# Nanobody variants against a DUF59 domain-containing protein

The target is a DUF59 domain-containing protein from the Bacteroidota/Chlorobiota group.

Target sequence: MITKEAALEAIKDVMHPAINFSLLDLGIVKHVSTDEDIVYVTFAFPFPNIPIADTLIKSISEPLEKMGAEVRADMVLMTEAEKQRFLEMEHQAWKGLEEE

Starting nanobody, numbered sequentially along the chain: QLQLVESGGGLVQPGGSLRLSCEASGFSVRFSNMGWYRQAPGKQRELVAFIYFGGDTDYADSVKGRFTISRDNAKNTVYLQMNSLRPEDTAIYYCAKAKSAMAPPGSEENVYWGKGTPVTVSS

Predicted complex (target, then binder):
Amino acid sequence: MITKEAALEAIKDVMHPAINFSLLDLGIVKHVSTDEDIVYVTFAFPFPNIPIADTLIKSISEPLEKMGAEVRADMVLMTEAEKQRFLEMEHQAWKGLEEE
Amino acid sequence: QLQLVESGGGLVQPGGSLRLSCEASGFSVRFSNMGWYRQAPGKQRELVAFIYFGGDTDYADSVKGRFTISRDNAKNTVYLQMNSLRPEDTAIYYCAKAKSAMAPPGSEENVYWGKGTPVTVSS
């Protein structure tokens, strides 16, 4: 039996590969719920046909599967407000502007 | 100051080859989705090839097997190798950078454009 709290703890620090924010902070992981050993994850994307969608989903599903979860993913588009917040966060923390 | 500078265009005979270069400054191509578009006289600008920061690529059907997009992160440069060129490939070729790391190709309002480099394929 997997609690929502345990599922969230397993994924809370999963980062976007190009943006220095977690997938939870970006709103890409929009909702998490649990039923026994099933973890339901709703992903929200700022655009249709995201080229890295599978990579993002795997970055969340793998830690959940390691704790014994069956992961069931659903995908929706971000609302306009969610998209604008995402774009502002990307603008602030996109790795392509880091000094290194 | 984001800049995209295309080079490598010119006049070439049918069946010939050209390599276009797009040198970027003001940002890292490593974390960018980058592409090549082209516009022939009297036609709409169309996607030719696109490379995502994870390395996946997309091509227009008309260029598959003949054109290859690639990048060199150390030189901050994106390339388009164009082989088996045809007269219908004649166009101004534009380098483009997506404004978001998550944006798909074909969304022209969501890209930064270079100045373009002309390519003419003629006998």
């Amino acid at each position: 039996m997997i609690t929502k709290e345990a599922a969230l703890e397993a994924i809370k620090d999963v980062m976007h590969p190009a943006i220095n924010f977690s997938l939870l902070d970006l709103g890409i992981v929009k909702h998490v719920s649990t039923d026994e050993d099933i973890v339901y994850v709703t992903f929200a994307f700022p655009f249709p046909n995201i080229p890295i969608a599978d990579t993002l989903i795997k970055s969340i599903s793998e830690p959940l599967e390691k704790m014994g979860a069956e992961v069931r993913a659903d995908m929706v588009l971000m609302t306009e407000a969610e998209k604008q917040r995402f774009l502002e966060m990307e603008h602030q923390a996109w790795k392509g502007l880091e000094e290194e | 100051q984001l800049q995209l500078v295309e080079s490598g265009g010119g006049l070439v005979q049918p069946g010939g080859s050209l390599r276009l270069s797009c040198e970027a400054s003001g940002f890292s191509v490593r974390f960018s989705n980058m592409g090549w578009y082209r516009q022939a006289p009297g036609k709409q600008r169309e996607l030719v090839a696109f490379i995502y920061f994870g390395g996946d690529t997309d091509y227009a059907d008309s260029v598959k097997g003949r054109f290859t997009i690639s990048r060199d992160n150390a030189k901050n440069t994106v390339y388009l190798q164009m082989n088996s060129l045809r007269p219908e490939d004649t166009a101004i070729y534009y380098c483009a950078k997506a404004k978001s790391a998550m944006a798909p190709p074909g969304s022209e309002e969501n890209v930064y454009w270079g100045k373009g480099t002309p390519v003419t394929v003629s006998s």

The structures here are computed, so every effect on binding is a prediction rather than a measurement.

## Contacts from CDR1 and CDR3

The first candidate carries F31W and S32W in CDR1, and it ranks far worse than its parent, the starting nanobody. In the parent, binder F31 rests against target A18, W94, K95 and G96 and makes a backbone hydrogen bond to W94, which binder S32 only grazes. The mutant cannot be placed reliably on the target. Adjacent tryptophans may crowd the loop, but their separate effects are unknown.

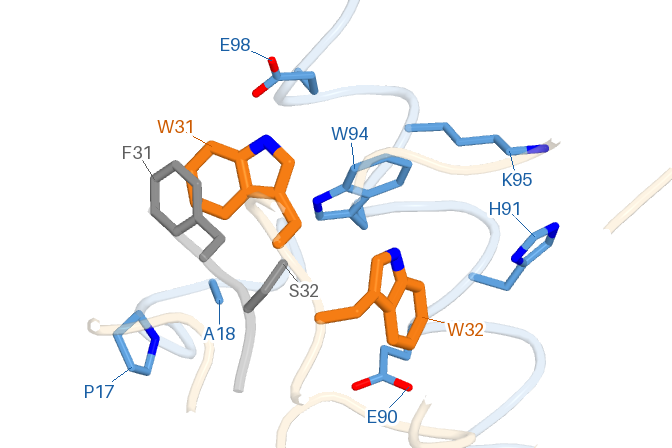
F31W and S32W near target A18, W94 and K95, with old side chains in gray, new ones in orange and target residues in blue. Throughout, dashed lines are the polar contacts of just the one model drawn; only those that persist from model to model count as bonds in the text.

Combining F31N with A103F in CDR3 also ranks far worse. Asparagine puts a small polar amide in place of the ring at binder position 31, while phenylalanine adds bulk where a methyl group meets target F47. Either could explain why no dependable complex emerges.

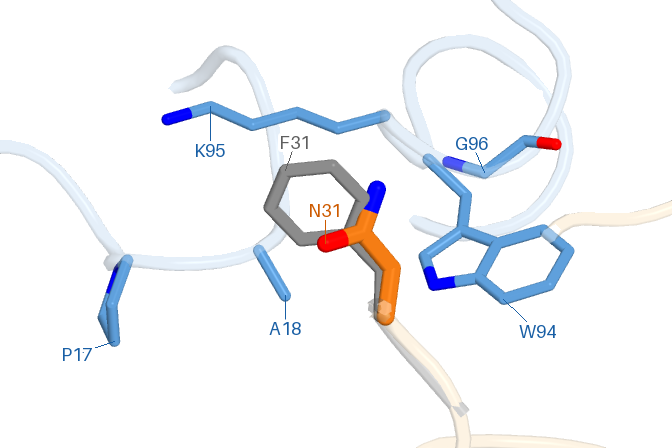
F31N laid onto the parent's pose, with target A18, W94, K95 and G96.

With A101M and M102W in CDR3, the nanobody ranks far worse. The parent's A101 makes a backbone hydrogen bond to target E90, and its M102 lies among target H16, I28, P46, F47, I50 and F86. Flexible methionine can adapt to this largely hydrophobic pocket in ways a rigid indole may not. That remains an inference, since the double mutant's placement is uncertain.

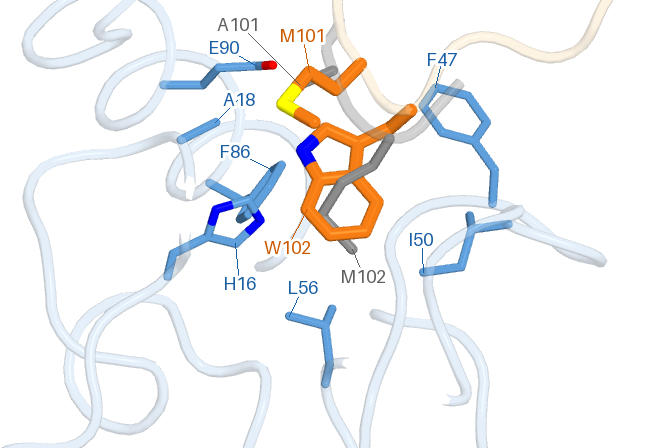
M102W and A101M among target H16, F47, I50, F86 and E90.

## Loop flanks and loop centers

G26T in CDR1 together with V111L in CDR3 ranks better, and this candidate becomes the parent. Binder position 26 only brushes target L97 as either glycine or threonine, and position 111 makes no lasting target contact before or after. The contacts do not explain the gain, and neither mutation can be credited alone.

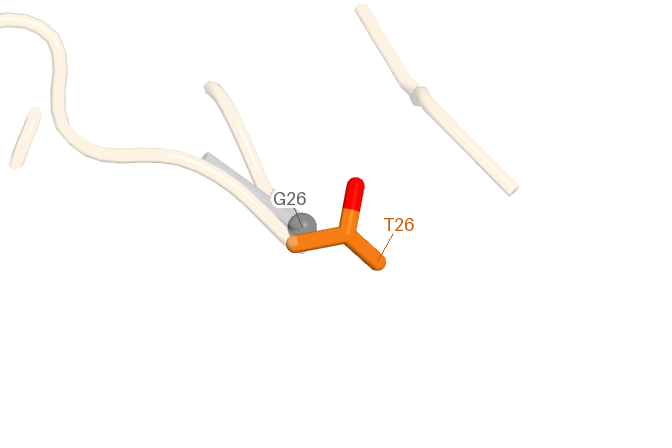
G26T, with no target residue close enough to be drawn.

The next candidate pairs A101K with M102W and ranks far worse than the new parent. The backbone bond to target E90 and the methionine packing near target F86 give way to an ill-defined complex. Tryptophan may again fit poorly, but both M102W candidates also put a long side chain at binder position 101, so the causes remain entangled.

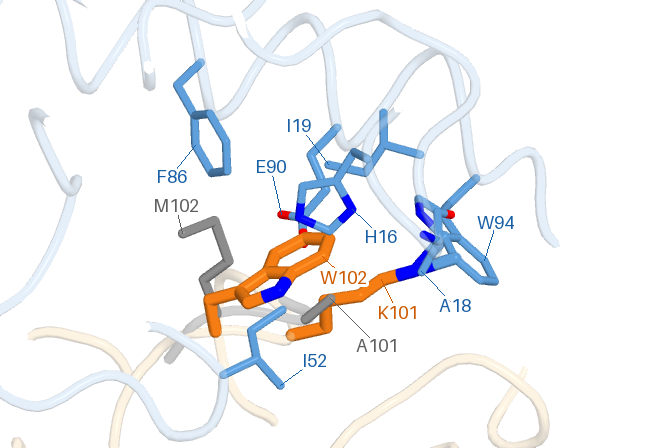
M102W and A101K near target H16, F86, E90 and W94.

F31W with P104L in CDR3 ranks far worse. Binder W31 keeps the backbone bond to target W94 and the packing with A18, W94, K95 and G96, but loses the contact that F31 has with target E99 in this parent. Binder R30 also loses its salt bridge to E99, while binder S32 gains contact with W94. At position 104, leucine meets target N49 and P51 instead of F47. Because proline restrains the backbone, its removal may reshape CDR3, although changes in either loop could be responsible.

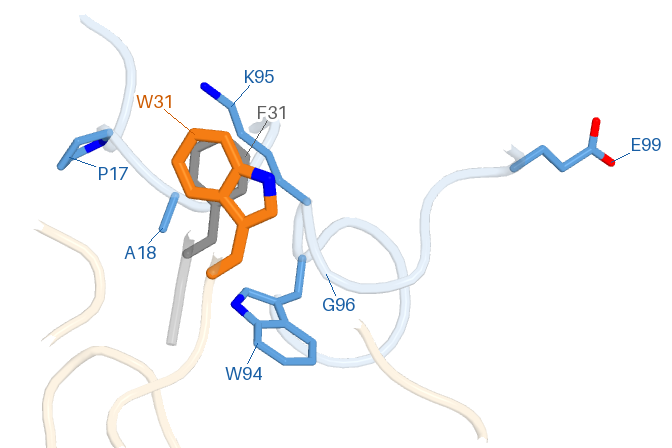
F31W beside target A18, W94, K95, G96 and E99.

A candidate bearing F53L in CDR2 and M102Q ranks far worse. The parent's F53 covers target P17, A18 and I52, a nonpolar patch to which leucine offers less surface. Glutamine is about as long as methionine, but burying its amide in a hydrophobic pocket is expected to be costly. The mutant yields no trustworthy arrangement in which to check either idea.

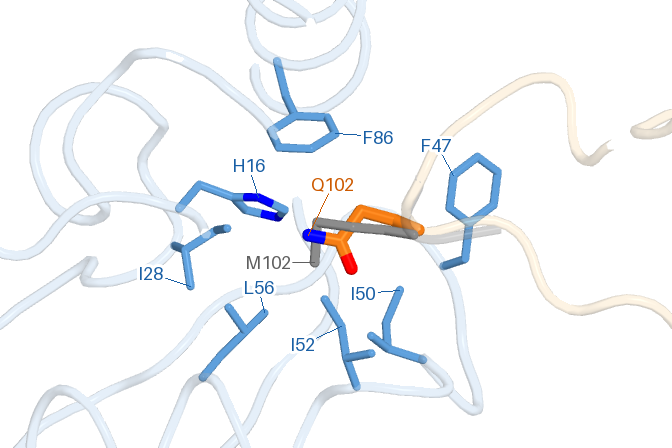
M102Q surrounded by target H16, I28, F47, I50 and F86.

Introducing S100K and A103F into CDR3 makes the design rank far worse. Both original residues lie against target F47, and the serine also hydrogen bonds to target E90. Lysine might seem a natural partner for that glutamate, yet the mutant has no well-defined position on the target. A plausible reading is that this stretch lacks room for one or both larger side chains.

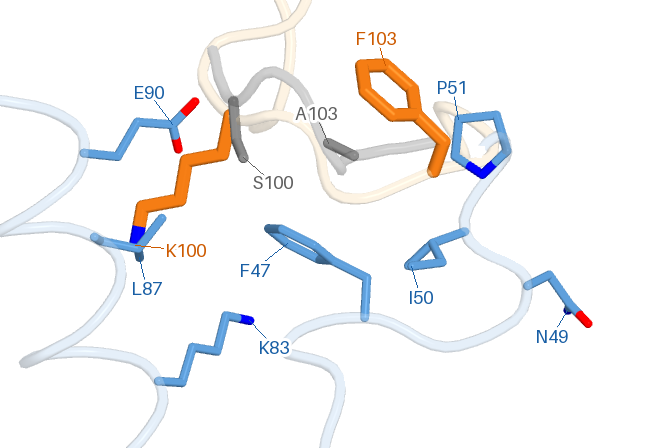
S100K and A103F laid onto the parent's pose, near target F47, N49, L87 and E90.

## The aromatic residues of CDR1 and CDR2

Y52D, a single mutation in CDR2, ranks about the same as the parent and is not kept. Binder Y52 leans on target P51, whereas the shorter aspartate only skims target P51 and I52. The salt bridge from binder R30 to target E99 also disappears. Neither that bridge nor the tyrosine ring appears essential.

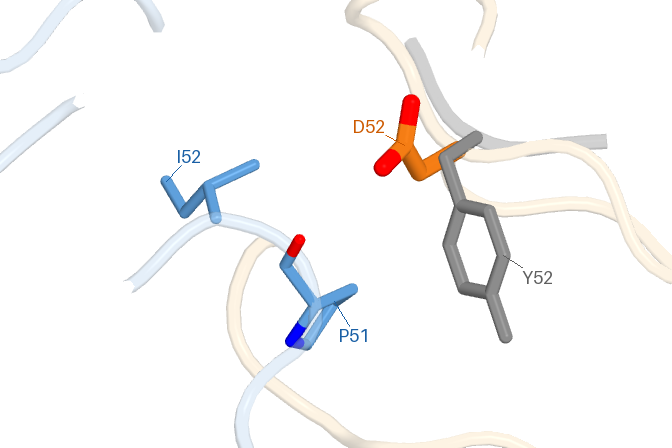
Y52D next to target P51 and I52.

F31N and S100F together rank far worse. Asparagine removes the ring that meets target A18 and W94, and phenylalanine removes the serine hydroxyl suited to hydrogen bonding with target E90. Each reverses the polarity of a contact residue, and either might account for the lack of a convincing complex.

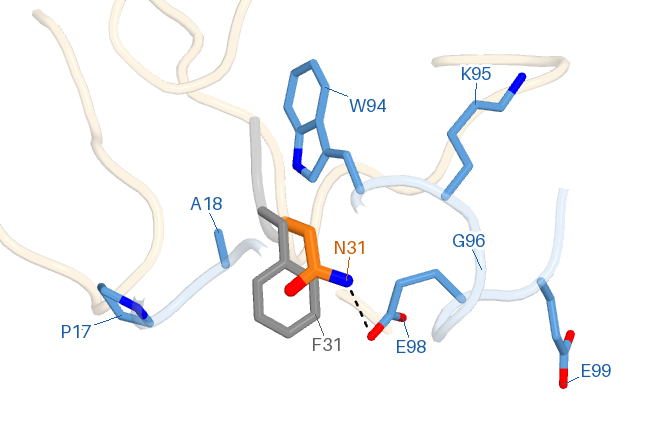
F31N with target A18, W94, K95, G96 and E99.

On its own, F31Q ranks far worse. The parent's F31 spans target A18 and the loop bearing W94, K95, G96 and E99, whereas the glutamine variant cannot be positioned with confidence. Here the loss belongs to one position. A flexible amide probably cannot replace a flat hydrophobic ring, which fits both asparagine candidates and the largely retained contacts of W31 in the P104L candidate.

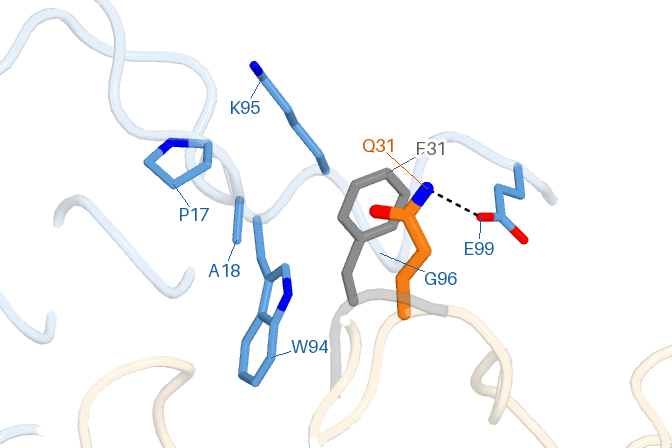
F31Q near target P17, A18, W94 and G96.

The pair F53V and S100A ranks far worse. Valine has less reach than phenylalanine toward target P17, A18 and I52, and alanine has no hydroxyl to offer target E90. The modeled complex becomes unreliable, suggesting that trimming these side chains removes useful interactions, although the cost cannot be divided between them.

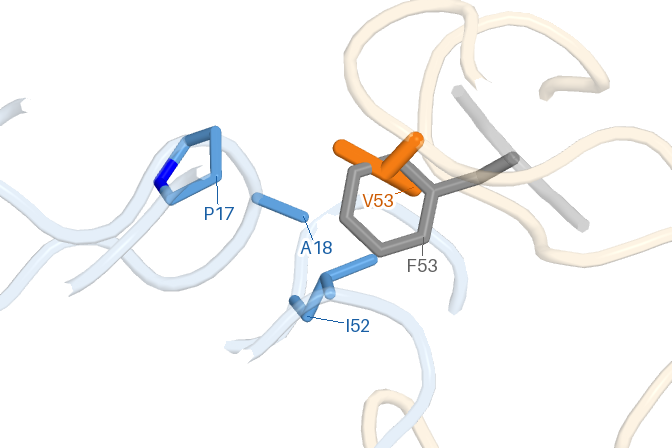
F53V facing target P17, A18 and I52.

When F53L is combined with A101V, the candidate ranks far worse, with no clear binding geometry. Leucine keeps hydrophobic character beside target P17, A18 and I52 but gives up the ring. Valine branches close to the backbone and may disturb the bond from binder position 101 to target E90. Every replacement of F53 comes with a second mutation, so the need for its ring is only inferred.

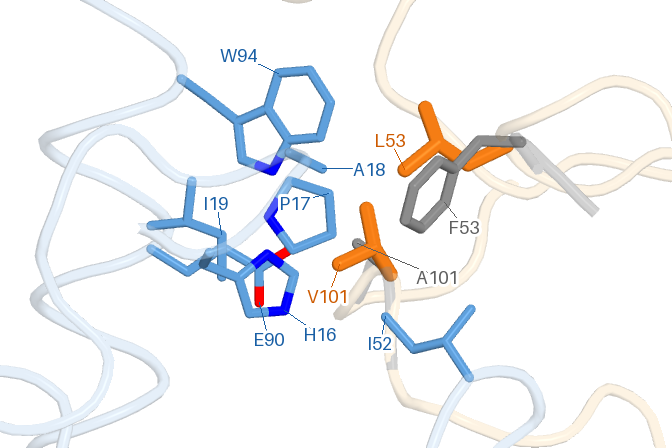
A101V and F53L with target H16, P17, A18, I52 and E90.

## Around target P51, I52 and W94

G54L in CDR2 ranks better and is carried into the parent. Glycine makes no persistent target contact, while leucine reaches target I52 and the helix residue T55. The predicted gain probably comes from extending the nonpolar patch next to binder F53, which already meets I52, without replacing any contacting side chain.

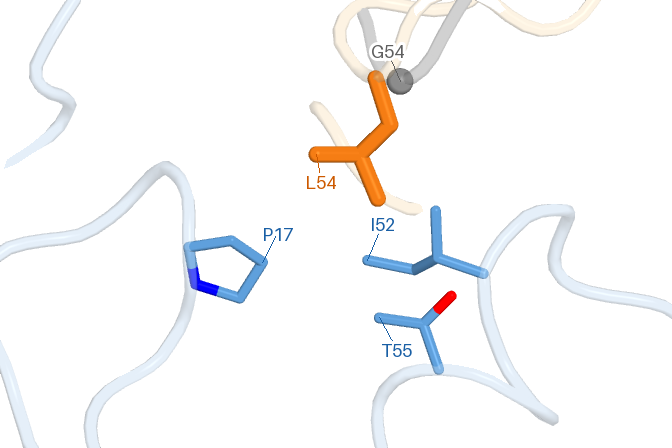
G54L alongside target P17, I52 and T55.

F27H in CDR1 leaves the rank essentially unchanged, so the parent stays. Histidine lies against target W94 as phenylalanine does, and binder F31 picks up a contact with target E99. A smaller, more polar ring seems sufficient at this position.

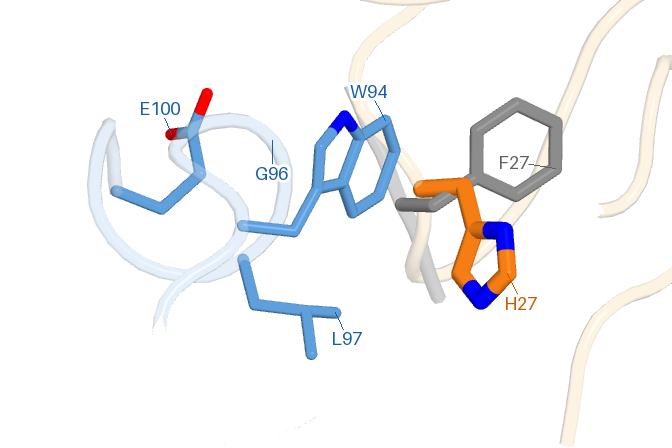
F27H near target W94, G96, L97 and E100.

Made together, F27H and Y52V rank better, and both enter the parent. Binder H27 keeps the contact with target W94, and binder V52 keeps the one with target P51. Since F27H alone is neutral on the same parent, the comparison points to Y52V, at least in the presence of H27. Compact, nonpolar valine may fit against the proline more easily than tyrosine while preserving packing that aspartate mostly loses. The unchanged contact partners cannot confirm this.

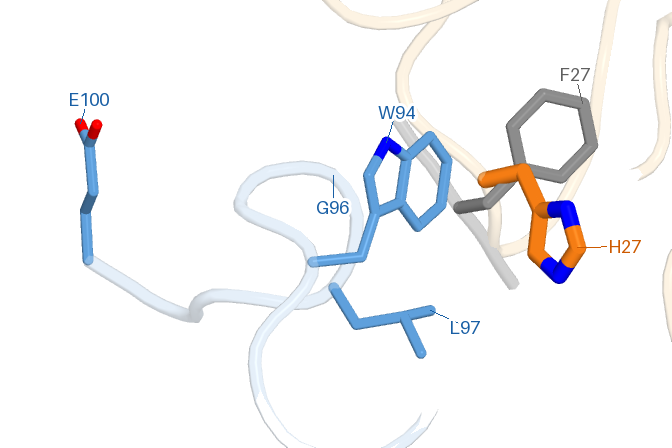
F27H in the double mutant, with target W94, G96, L97 and E100.

T26V with F50P in CDR2 ranks about level with the parent, and neither mutation is retained. Binder position 26 still only grazes target G96 and L97, and position 50 has no stable target contact in either form. Elsewhere, binder P104 trades target F47 for P51, binder M102 loses F47, and binder L54 loses target I52. Residues at or beyond the rim can thus shift modeled contacts with little net effect.

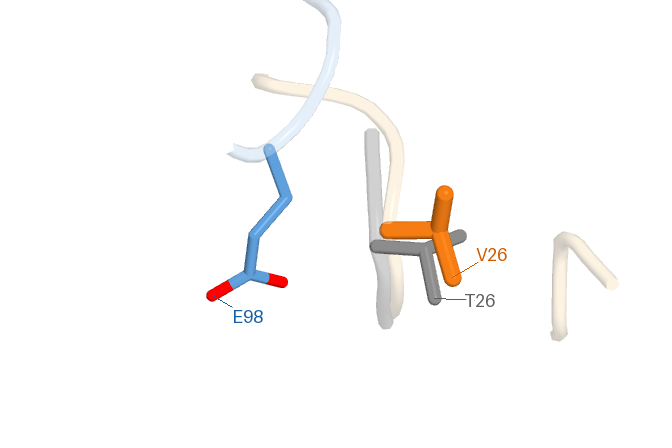
T26V beside target E98.

N33R in CDR1 combined with A101T ranks far worse. Arginine, like asparagine, scarcely reaches target P51. Binder T101 keeps the backbone bond to target E90, adds another hydrogen bond to it, and presses against target H16, I19, E90 and W94. However, binder H27, F31 and K97 all lose their packing with W94, and H27 meets target L97 instead. Threonine may gain its local contacts by disrupting those around W94, although a contribution from N33R cannot be excluded.

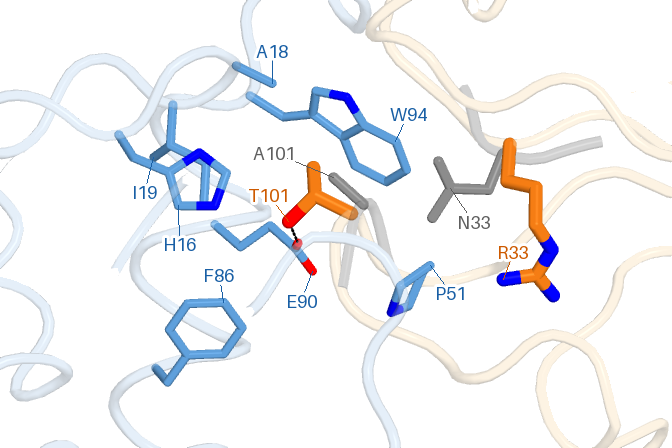
A101T and N33R with target H16, I19, P51, E90 and W94.

## The complete interface

The best design carries G26T, F27H, Y52V, G54L and V111L. It ranks far better than the starting nanobody, and its interface is predicted with confidence.

Final sequence: QLQLVESGGGLVQPGGSLRLSCEASTHSVRFSNMGWYRQAPGKQRELVAFIVFLGDTDYADSVKGRFTISRDNAKNTVYLQMNSLRPEDTAIYYCAKAKSAMAPPGSEENLYWGKGTPVTVSS

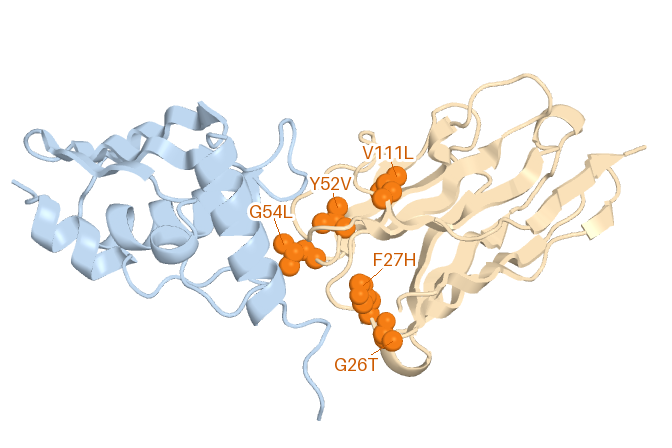
The whole final complex, with the target in pale blue, the binder in pale orange and side chains that differ from the start as orange spheres.

The predictions favor a binder that gathers H27, F31 and K97 around target W94, with binder S28 bonded backbone to backbone with target G96. Phenylalanine at position 31 is the best-supported preference, whereas position 27 accepts either histidine or phenylalanine.

In CDR3, they favor flexible, hydrophobic M102 in the pocket formed by target H16, I28, F45, P46, F47, I50 and F86. Its neighbors are best kept small: binder S100 and A101 hydrogen bond to target E90, while binder S100, A103 and P104, joined by N110, lie against target F47. The preferences at positions 100 to 104 rest on paired mutations and are less certain individually.

In CDR2, the favored surface is nonpolar, with compact V52 on target P51, aromatic F53 over target P17, A18 and I52, and L54 extending to target I52 and T55. Overall, the predictions favor adding hydrophobic contact at this edge while avoiding polar amides at binder positions 31 and 102, smaller side chains at 53, extra bulk from 100 to 104, and any new contact that costs the packing around target W94.